Tuning a minibinder against a Micromonosporaceae thioesterase domain-containing protein

The target is a thioesterase domain-containing protein from Micromonosporaceae, and the sequence used here may be a single domain of it.

Target sequence: MTPRAGELLEISRTASVQFVRPIMFRVIRTLDWTTYDGWAWLEGYELDAAGDAIARRTVFVQPAGLRRLSPTSPPAHQRTRRRTGTA

Starting minibinder, 67 residues: NMSRKEEEHYYIYVHKFEKKFPKIFDELVKLSDEEYERILMKIFRHYKRTGTMSKSDARRIVREELQ

The predicted pose of the binder on its target:
């Protein structure tokens, strides 16, 4: 499913290797750029633990690897644990 | 800096690398963010230059960067 405007996501390495630590992301839009099957460019806001926007970003992800969140997100998904990563 | 098309290719290649060499990739995710990014970029650039990536070349690149 293509993420929709206003959705709250957790983006982790399953969606893109750059997110070894998961981030919280509020979707603005999915860009309609032609690209590889199963991948999409998303524009949105990276959020902190309080839900405040800390950066406006455009990220390249596999939508199938995204996690849609609810208002009561599990505590384990509120912090990124550093193991290894890139971004 | 990479163009948008090269950036797309990099991320797609790294996911293919994870599938092809899952044990090597598991080692990389345990490293610091800087080491992880540096090593994967070298792996990608080797692949771009040569058109291939063997297990031995991947192991060599990891070993060299961790010295």
């Amino acid at each position: 499913m293509t993420p929709r405007a206003g959705e709250l996501l957790e983006i982790s390495r399953t969606a893109s290797v750059q997110f070894v630590r998961p981030i919280m992301f509020r979707v603005i839009r999915t860009l309609d750029w032609t690209t590889y099957d199963g991948w999409a460019w998303l524009e949105g806001y990276e959020l902190d633990a309080a839900g405040d926007a800390i950066a406006r970003r455009t990220v390249f992800v596999q939508p199938a690897g995204l996690r849609r969140l609810s208002p009561t997100s599990p505590p384990a998904h509120q912090r990124t644990r550093r193991r290894t990563g890139t971004a | 800096n990479m163009s948008r098309k090269e950036e797309e290719h990099y991320y797609i290649y790294v996911h293919k690398f994870e599938k092809k060499f899952p044990k090597i990739f598991d080692e990389l995710v345990k490293l610091s963010d800087e080491e992880y990014e540096r090593i994967l970029m070298k792996i990608f650039r080797h692949y771009k230059r040569t058109g291939t990536m063997s297990k031995s070349d991947a192991r060599r690149i990891v070993r060299e960067e961790l010295q």

The site combines an aromatic patch, formed by target strand residues W41 and F60 and loop residues W33, Y36 and W39, with a loop stretch carrying R13, V17, Q18 and V20. The binder's first helix lies across the aromatic patch, while its second and third helices reach the loop stretch. Both chains have a Y36, so note which is meant. All structures here are predictions, and every effect on binding is computed from them, not measured.

Each variant is built on the best design so far, the incumbent, and compared with it. Mutations always refer to the binder.

1. With Y36S applied, binding to the target is predicted to be maintained. In helix 3, binder Y36 hydrogen-bonds to the backbone of target V17 and rests against V20, whereas serine makes no lasting contact. Binder H15 meanwhile picks up target Q62, which may offset the loss. The starting design remains the incumbent.

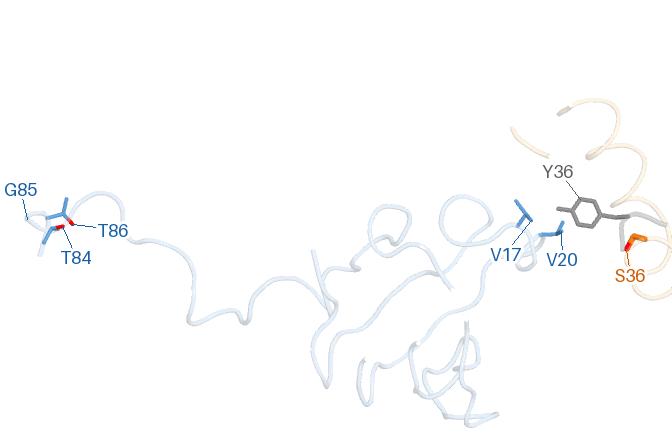
Y36S is shown near target V17, V20 and T84 to T86, with the old side chain in gray, the new in orange and target residues in blue. Each close-up shows one of several predicted models, with close polar atoms joined by dashes; the text follows the consensus of the predictions, so the two can differ.

2. In the presence of H9N, modelled binding appears unaffected. Histidine in helix 1 only grazes target Y36, while asparagine lies against it and forms a hydrogen bond. An added bond need not bring a net gain, perhaps because polar groups must shed water to make it. The mutation is not kept.

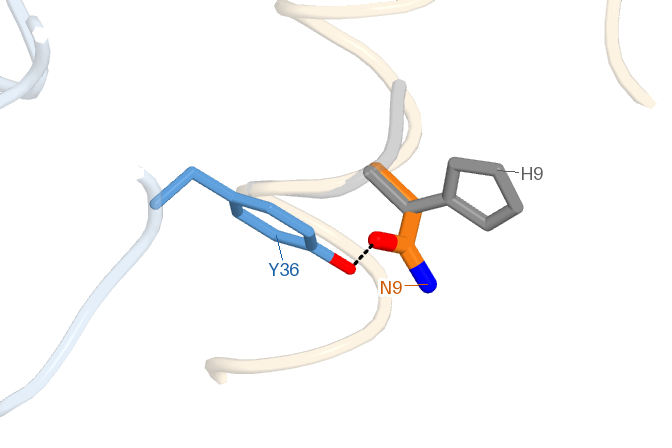
H9N is shown beside target Y36.

3. Here is the call for S32A: predicted binding is flat. Neither serine nor alanine at this binder loop position holds a contact with the target, which probably explains the indifference. The incumbent stands.

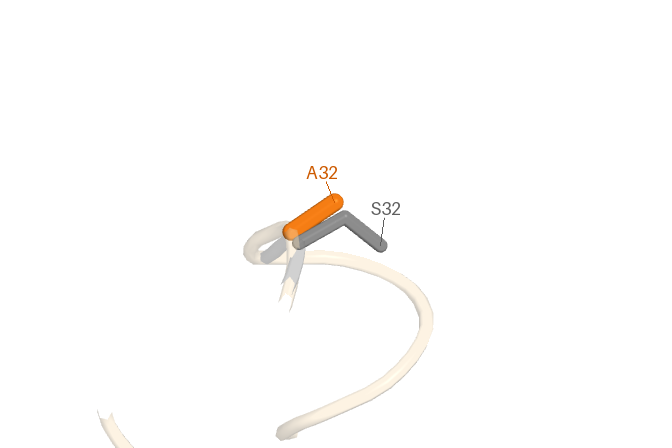
S32A is shown with the old binder laid onto the new pose and no target residue near enough to draw.

4. With E37W applied, binding is expected to stay about the same. Tryptophan offers a large surface for burial, but at this helix 3 position it finds no stable partner on the target, just as glutamate finds none. E37 stays.

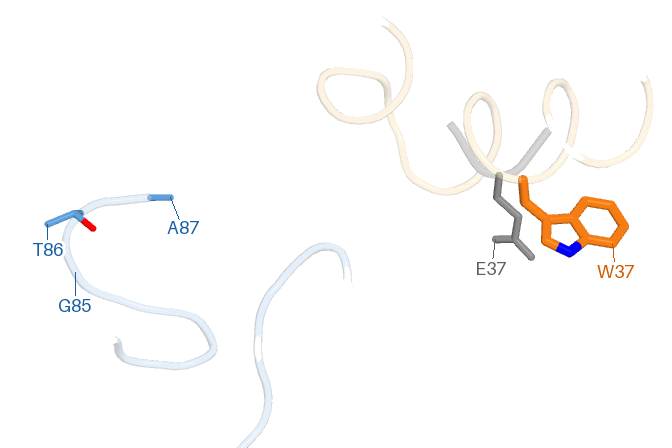
E37W is shown with target G85, T86 and A87.

5. In the presence of E8A/D26L, computed binding appears diminished. Binder E8 in helix 1 hydrogen-bonds to target T35 and W41 and nestles among target Y36, W41 and F60, while binder D26 in helix 2 only brushes target R13. The variant cannot be placed reliably on the target, so its contacts are unknown. Losing the E8 network is the likelier cause, though neither mutation is tested alone. Both are dropped.

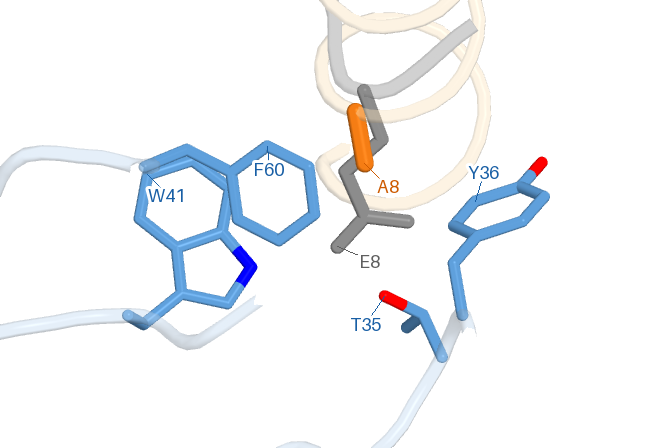
E8A is shown among target T35, Y36, W41 and F60.

6. The prediction for Y11F is that binding is flat. The binder shifts on the target, yet this helix 1 ring still lies against target Q18 and F60, suggesting that the hydroxyl is dispensable here. The incumbent keeps Y11.

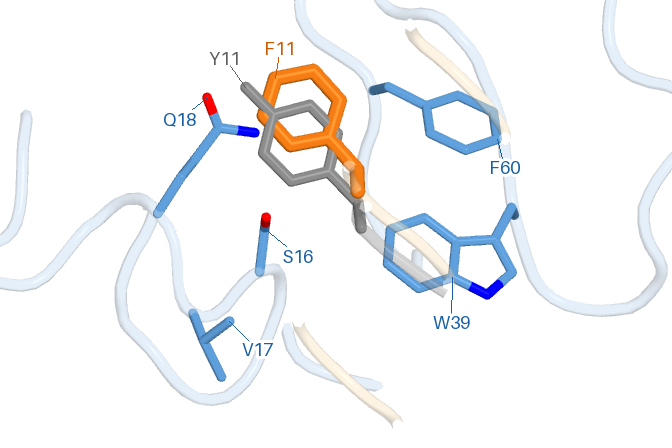
Y11F is shown with target S16, V17, Q18, W39 and F60.

7. With D33A/Y36V applied, predicted binding is maintained. Binder position 33 has no persistent contact before or after, and valine at 36 gives up the tyrosine's hold on target V17 and V20. Together with Y36S, this suggests that these helix 3 contacts contribute little. Neither mutation is carried forward.

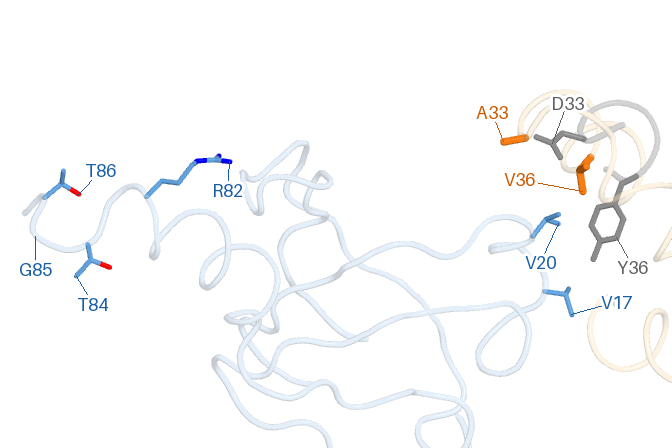
D33A/Y36V is shown with target V17, V20, R82 and T84 to T86.

8. In the presence of H9D/I12V, modelled binding appears enhanced. In helix 1, aspartate turns a glancing contact with target Y36 into a hydrogen bond. Valine keeps isoleucine's contacts with target Y36 and W39 but no longer reaches F60. Since H9N also makes a bond without benefit, the gain may come from a stronger, charged acceptor, from an easier fit of valine among the rings, or from both. This variant becomes the incumbent.

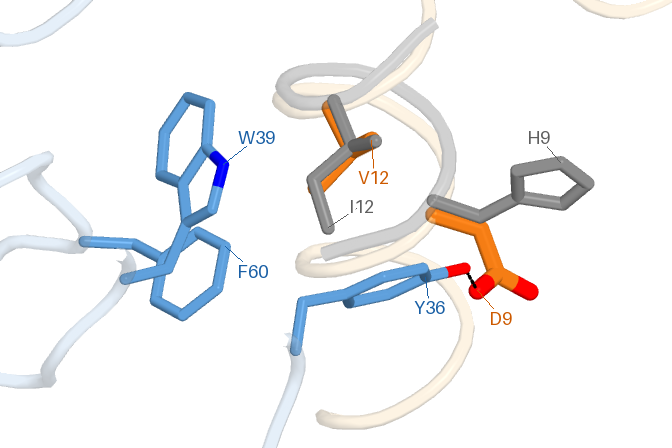
H9D/I12V is shown against target Y36, W39 and F60.

9. Here is the call for R4Q: predicted binding is down. Both side chains, early in helix 1, lie against target W33 and W41, so the contacts alone do not explain the drop. Plausibly, arginine's positive charge attracts the tryptophan rings, a cation–π interaction that glutamine cannot supply. R4 is retained.

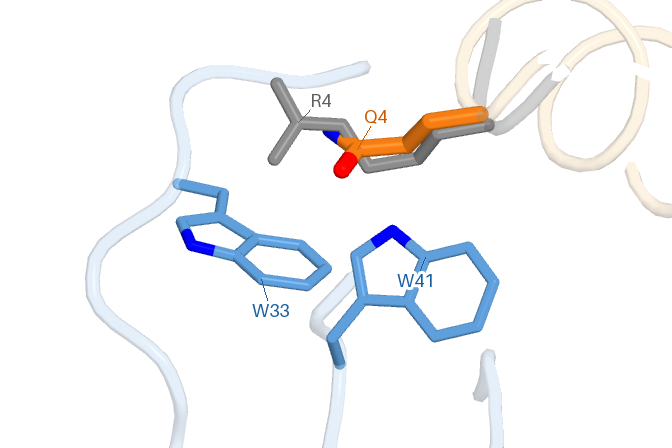
R4Q is shown beside target W33 and W41.

10. With V12K applied, binding is expected to weaken. Lysine still touches target Y36 and W39, but the incumbent's hydrogen bond from binder Y11 to target Q18 disappears. A long, charged side chain probably sits less comfortably at this aromatic spot than valine or isoleucine. V12 stays.

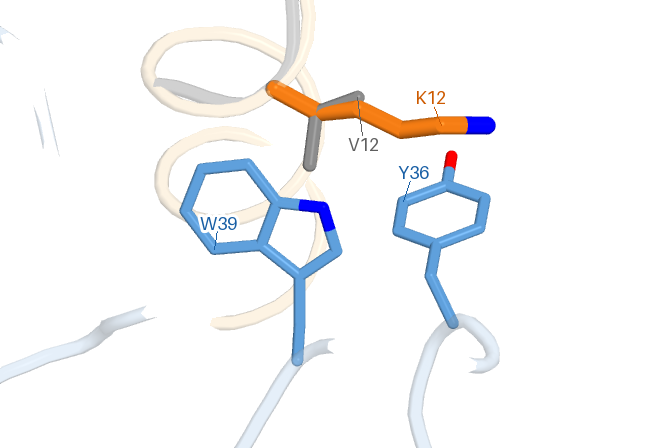
V12K is shown with target Y36 and W39, the old binder laid onto the new pose.

11. In the presence of F25I, computed binding appears stronger. Phenylalanine in helix 2 contacts target R13 and V17, whereas isoleucine touches only R13. The contacts do not account for the gain, although a smaller side chain might let the helix settle better against the target loop. F25I joins H9D/I12V in the incumbent.

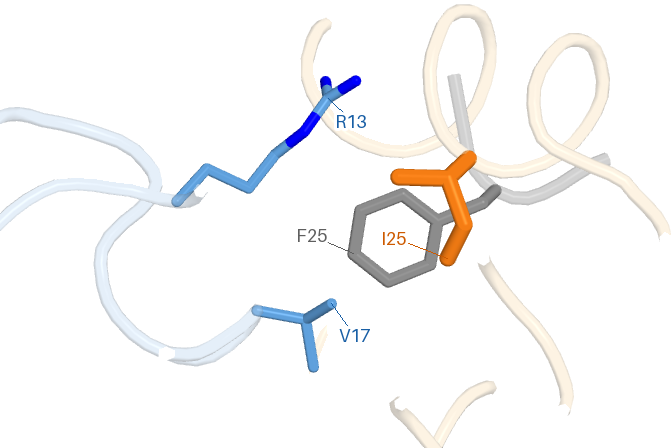
F25I is shown near target R13 and V17.

12. The prediction for E7M/D26E is that binding is down. Methionine in helix 1 leans on target W41, as glutamate does. In the incumbent, binder D26 forms a salt bridge with target R13, and the longer glutamate loses it despite carrying the same charge. That loss may explain the result, but E7M could share the blame. Both are discarded.

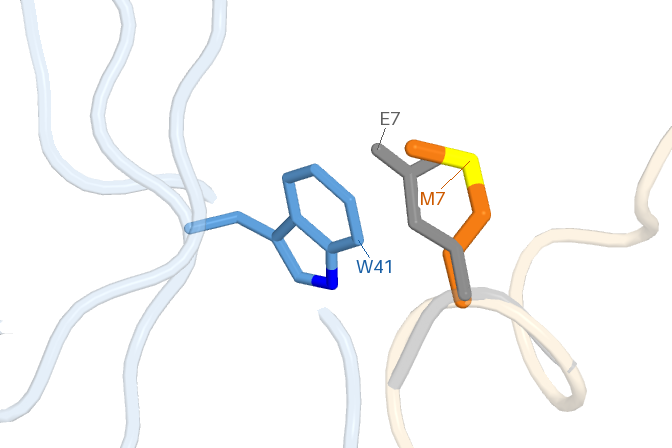
E7M is shown beside target W41.

13. With D9H/E18T applied, predicted binding is reduced. Histidine forfeits the hydrogen bond to target Y36. Further along helix 1, threonine keeps E18's contact with target V17 but not its salt bridge to target R13. Binder D26 also loses its bridge to that arginine, though binder V29 comes into contact with it. The lost polar pairings probably matter, but the two mutations cannot be separated, and the incumbent stands.

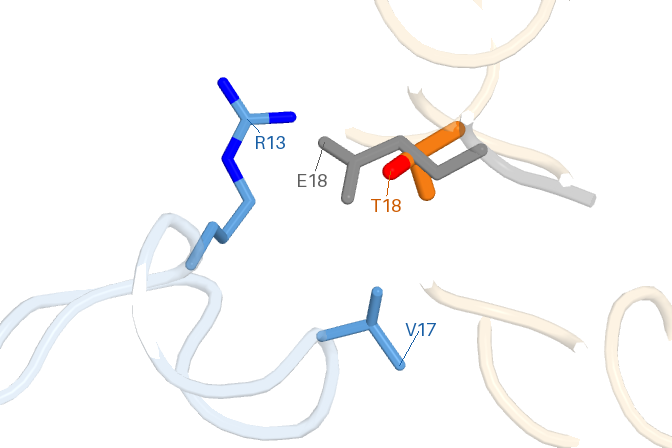
E18T is shown with target R13 and V17.

14. In the presence of V14L, modelled binding appears enhanced. This helix 1 position meets target V17 before and after. With no new partner involved, the likely explanation is that the longer leucine covers the same hydrophobic surface more snugly. V14L enters the incumbent.

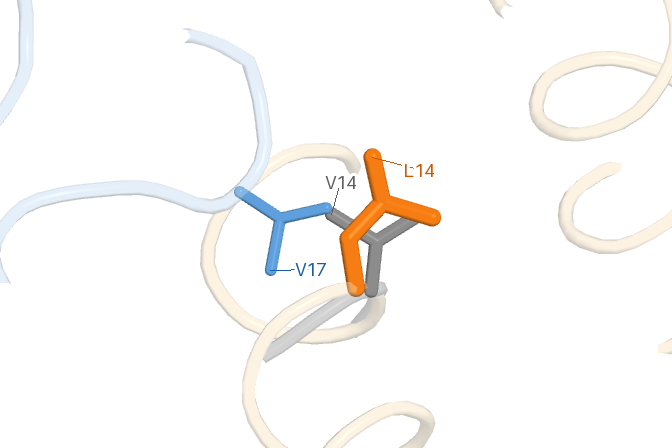
V14L is shown beside target V17.

15. Here is the call for H15N/V29E: computed binding is down. Asparagine in helix 1 preserves histidine's contact with target W39 and hydrogen bond to Q62, but loses the packing against Q62. In helix 2, glutamate still touches target V20 and trades valine's packing against R13 for a salt bridge. Binder Y11 also gains a hydrogen bond to target Q18, and binder E18 gains packing against target R13. These additions do not explain a decline, but partly burying another acid near binder E18 and D26 may be costly. Neither mutation is kept.

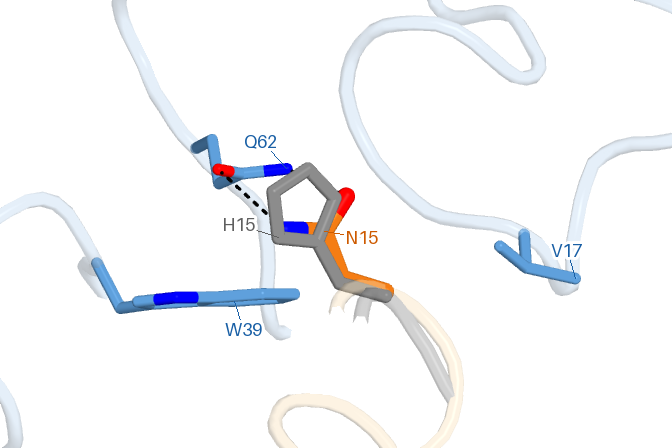
H15N is shown with target V17, W39 and Q62.

16. With H15N/E18A applied, binding is predicted to hold steady. Asparagine now leaves target Q62, sits against S16, V17 and W39, and hydrogen-bonds to S16 and the V17 backbone. Alanine loses the salt bridge to target R13 and only skims target V17, which binder L14 also releases. Gains and losses may cancel, and the incumbent is unchanged.

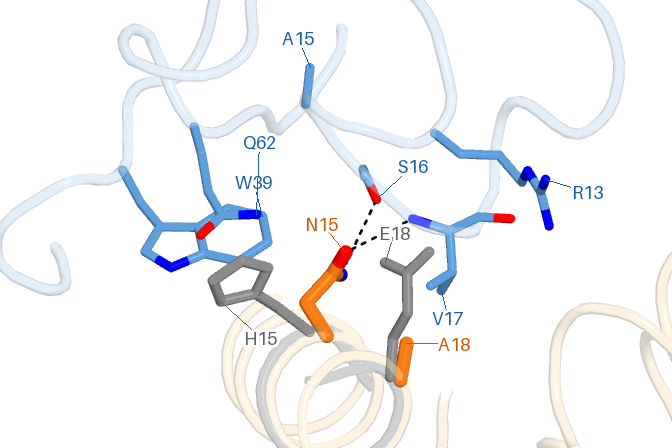
H15N/E18A is shown with target R13, A15, S16, V17, W39 and Q62, the old binder laid onto the new pose.

The best design carries H9D/I12V/V14L/F25I. It is predicted to bind far better than the starting design, and its interface is modelled with confidence.

Final sequence: NMSRKEEEDYYVYLHKFEKKFPKIIDELVKLSDEEYERILMKIFRHYKRTGTMSKSDARRIVREELQ

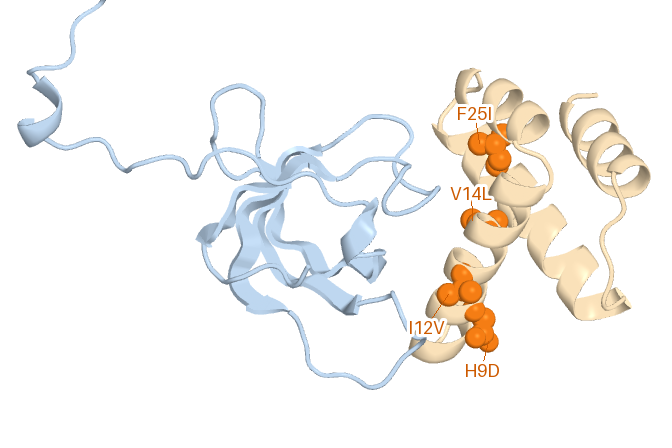
The whole final complex is shown with the target in pale blue, the binder in pale orange and the side chains of H9D/I12V/V14L/F25I as orange spheres.

For this target, the predictions favor an interface carried mainly by binder helix 1. At the aromatic patch, they favor arginine at binder position 4 against target W33 and W41, and probably glutamate at 8, bonded to target T35 and W41. Either tyrosine or phenylalanine serves at 11. Aspartate at 9 and a compact valine at 12 are favored as a pair beside target Y36.

At the target loop, the predictions prefer leucine to valine at binder position 14, and isoleucine to phenylalanine at 25, although I25 makes no steady contact in the final model. That model pairs binder E18 and D26 with target R13, sets the hydrophobic binder V29 against target R13 and V20, and places binder H15 against target W39 and Q62. Binder positions 32, 33, 36 and 37 tolerate the changes tried, though D33 ends up in a salt bridge with target R21.

The predictions argue against glutamine at binder position 4 and lysine at 12. Less certainly, because the evidence comes from paired mutations, they also discourage trimming E8, lengthening D26, replacing D9 and E18 together, and putting an acid at 29.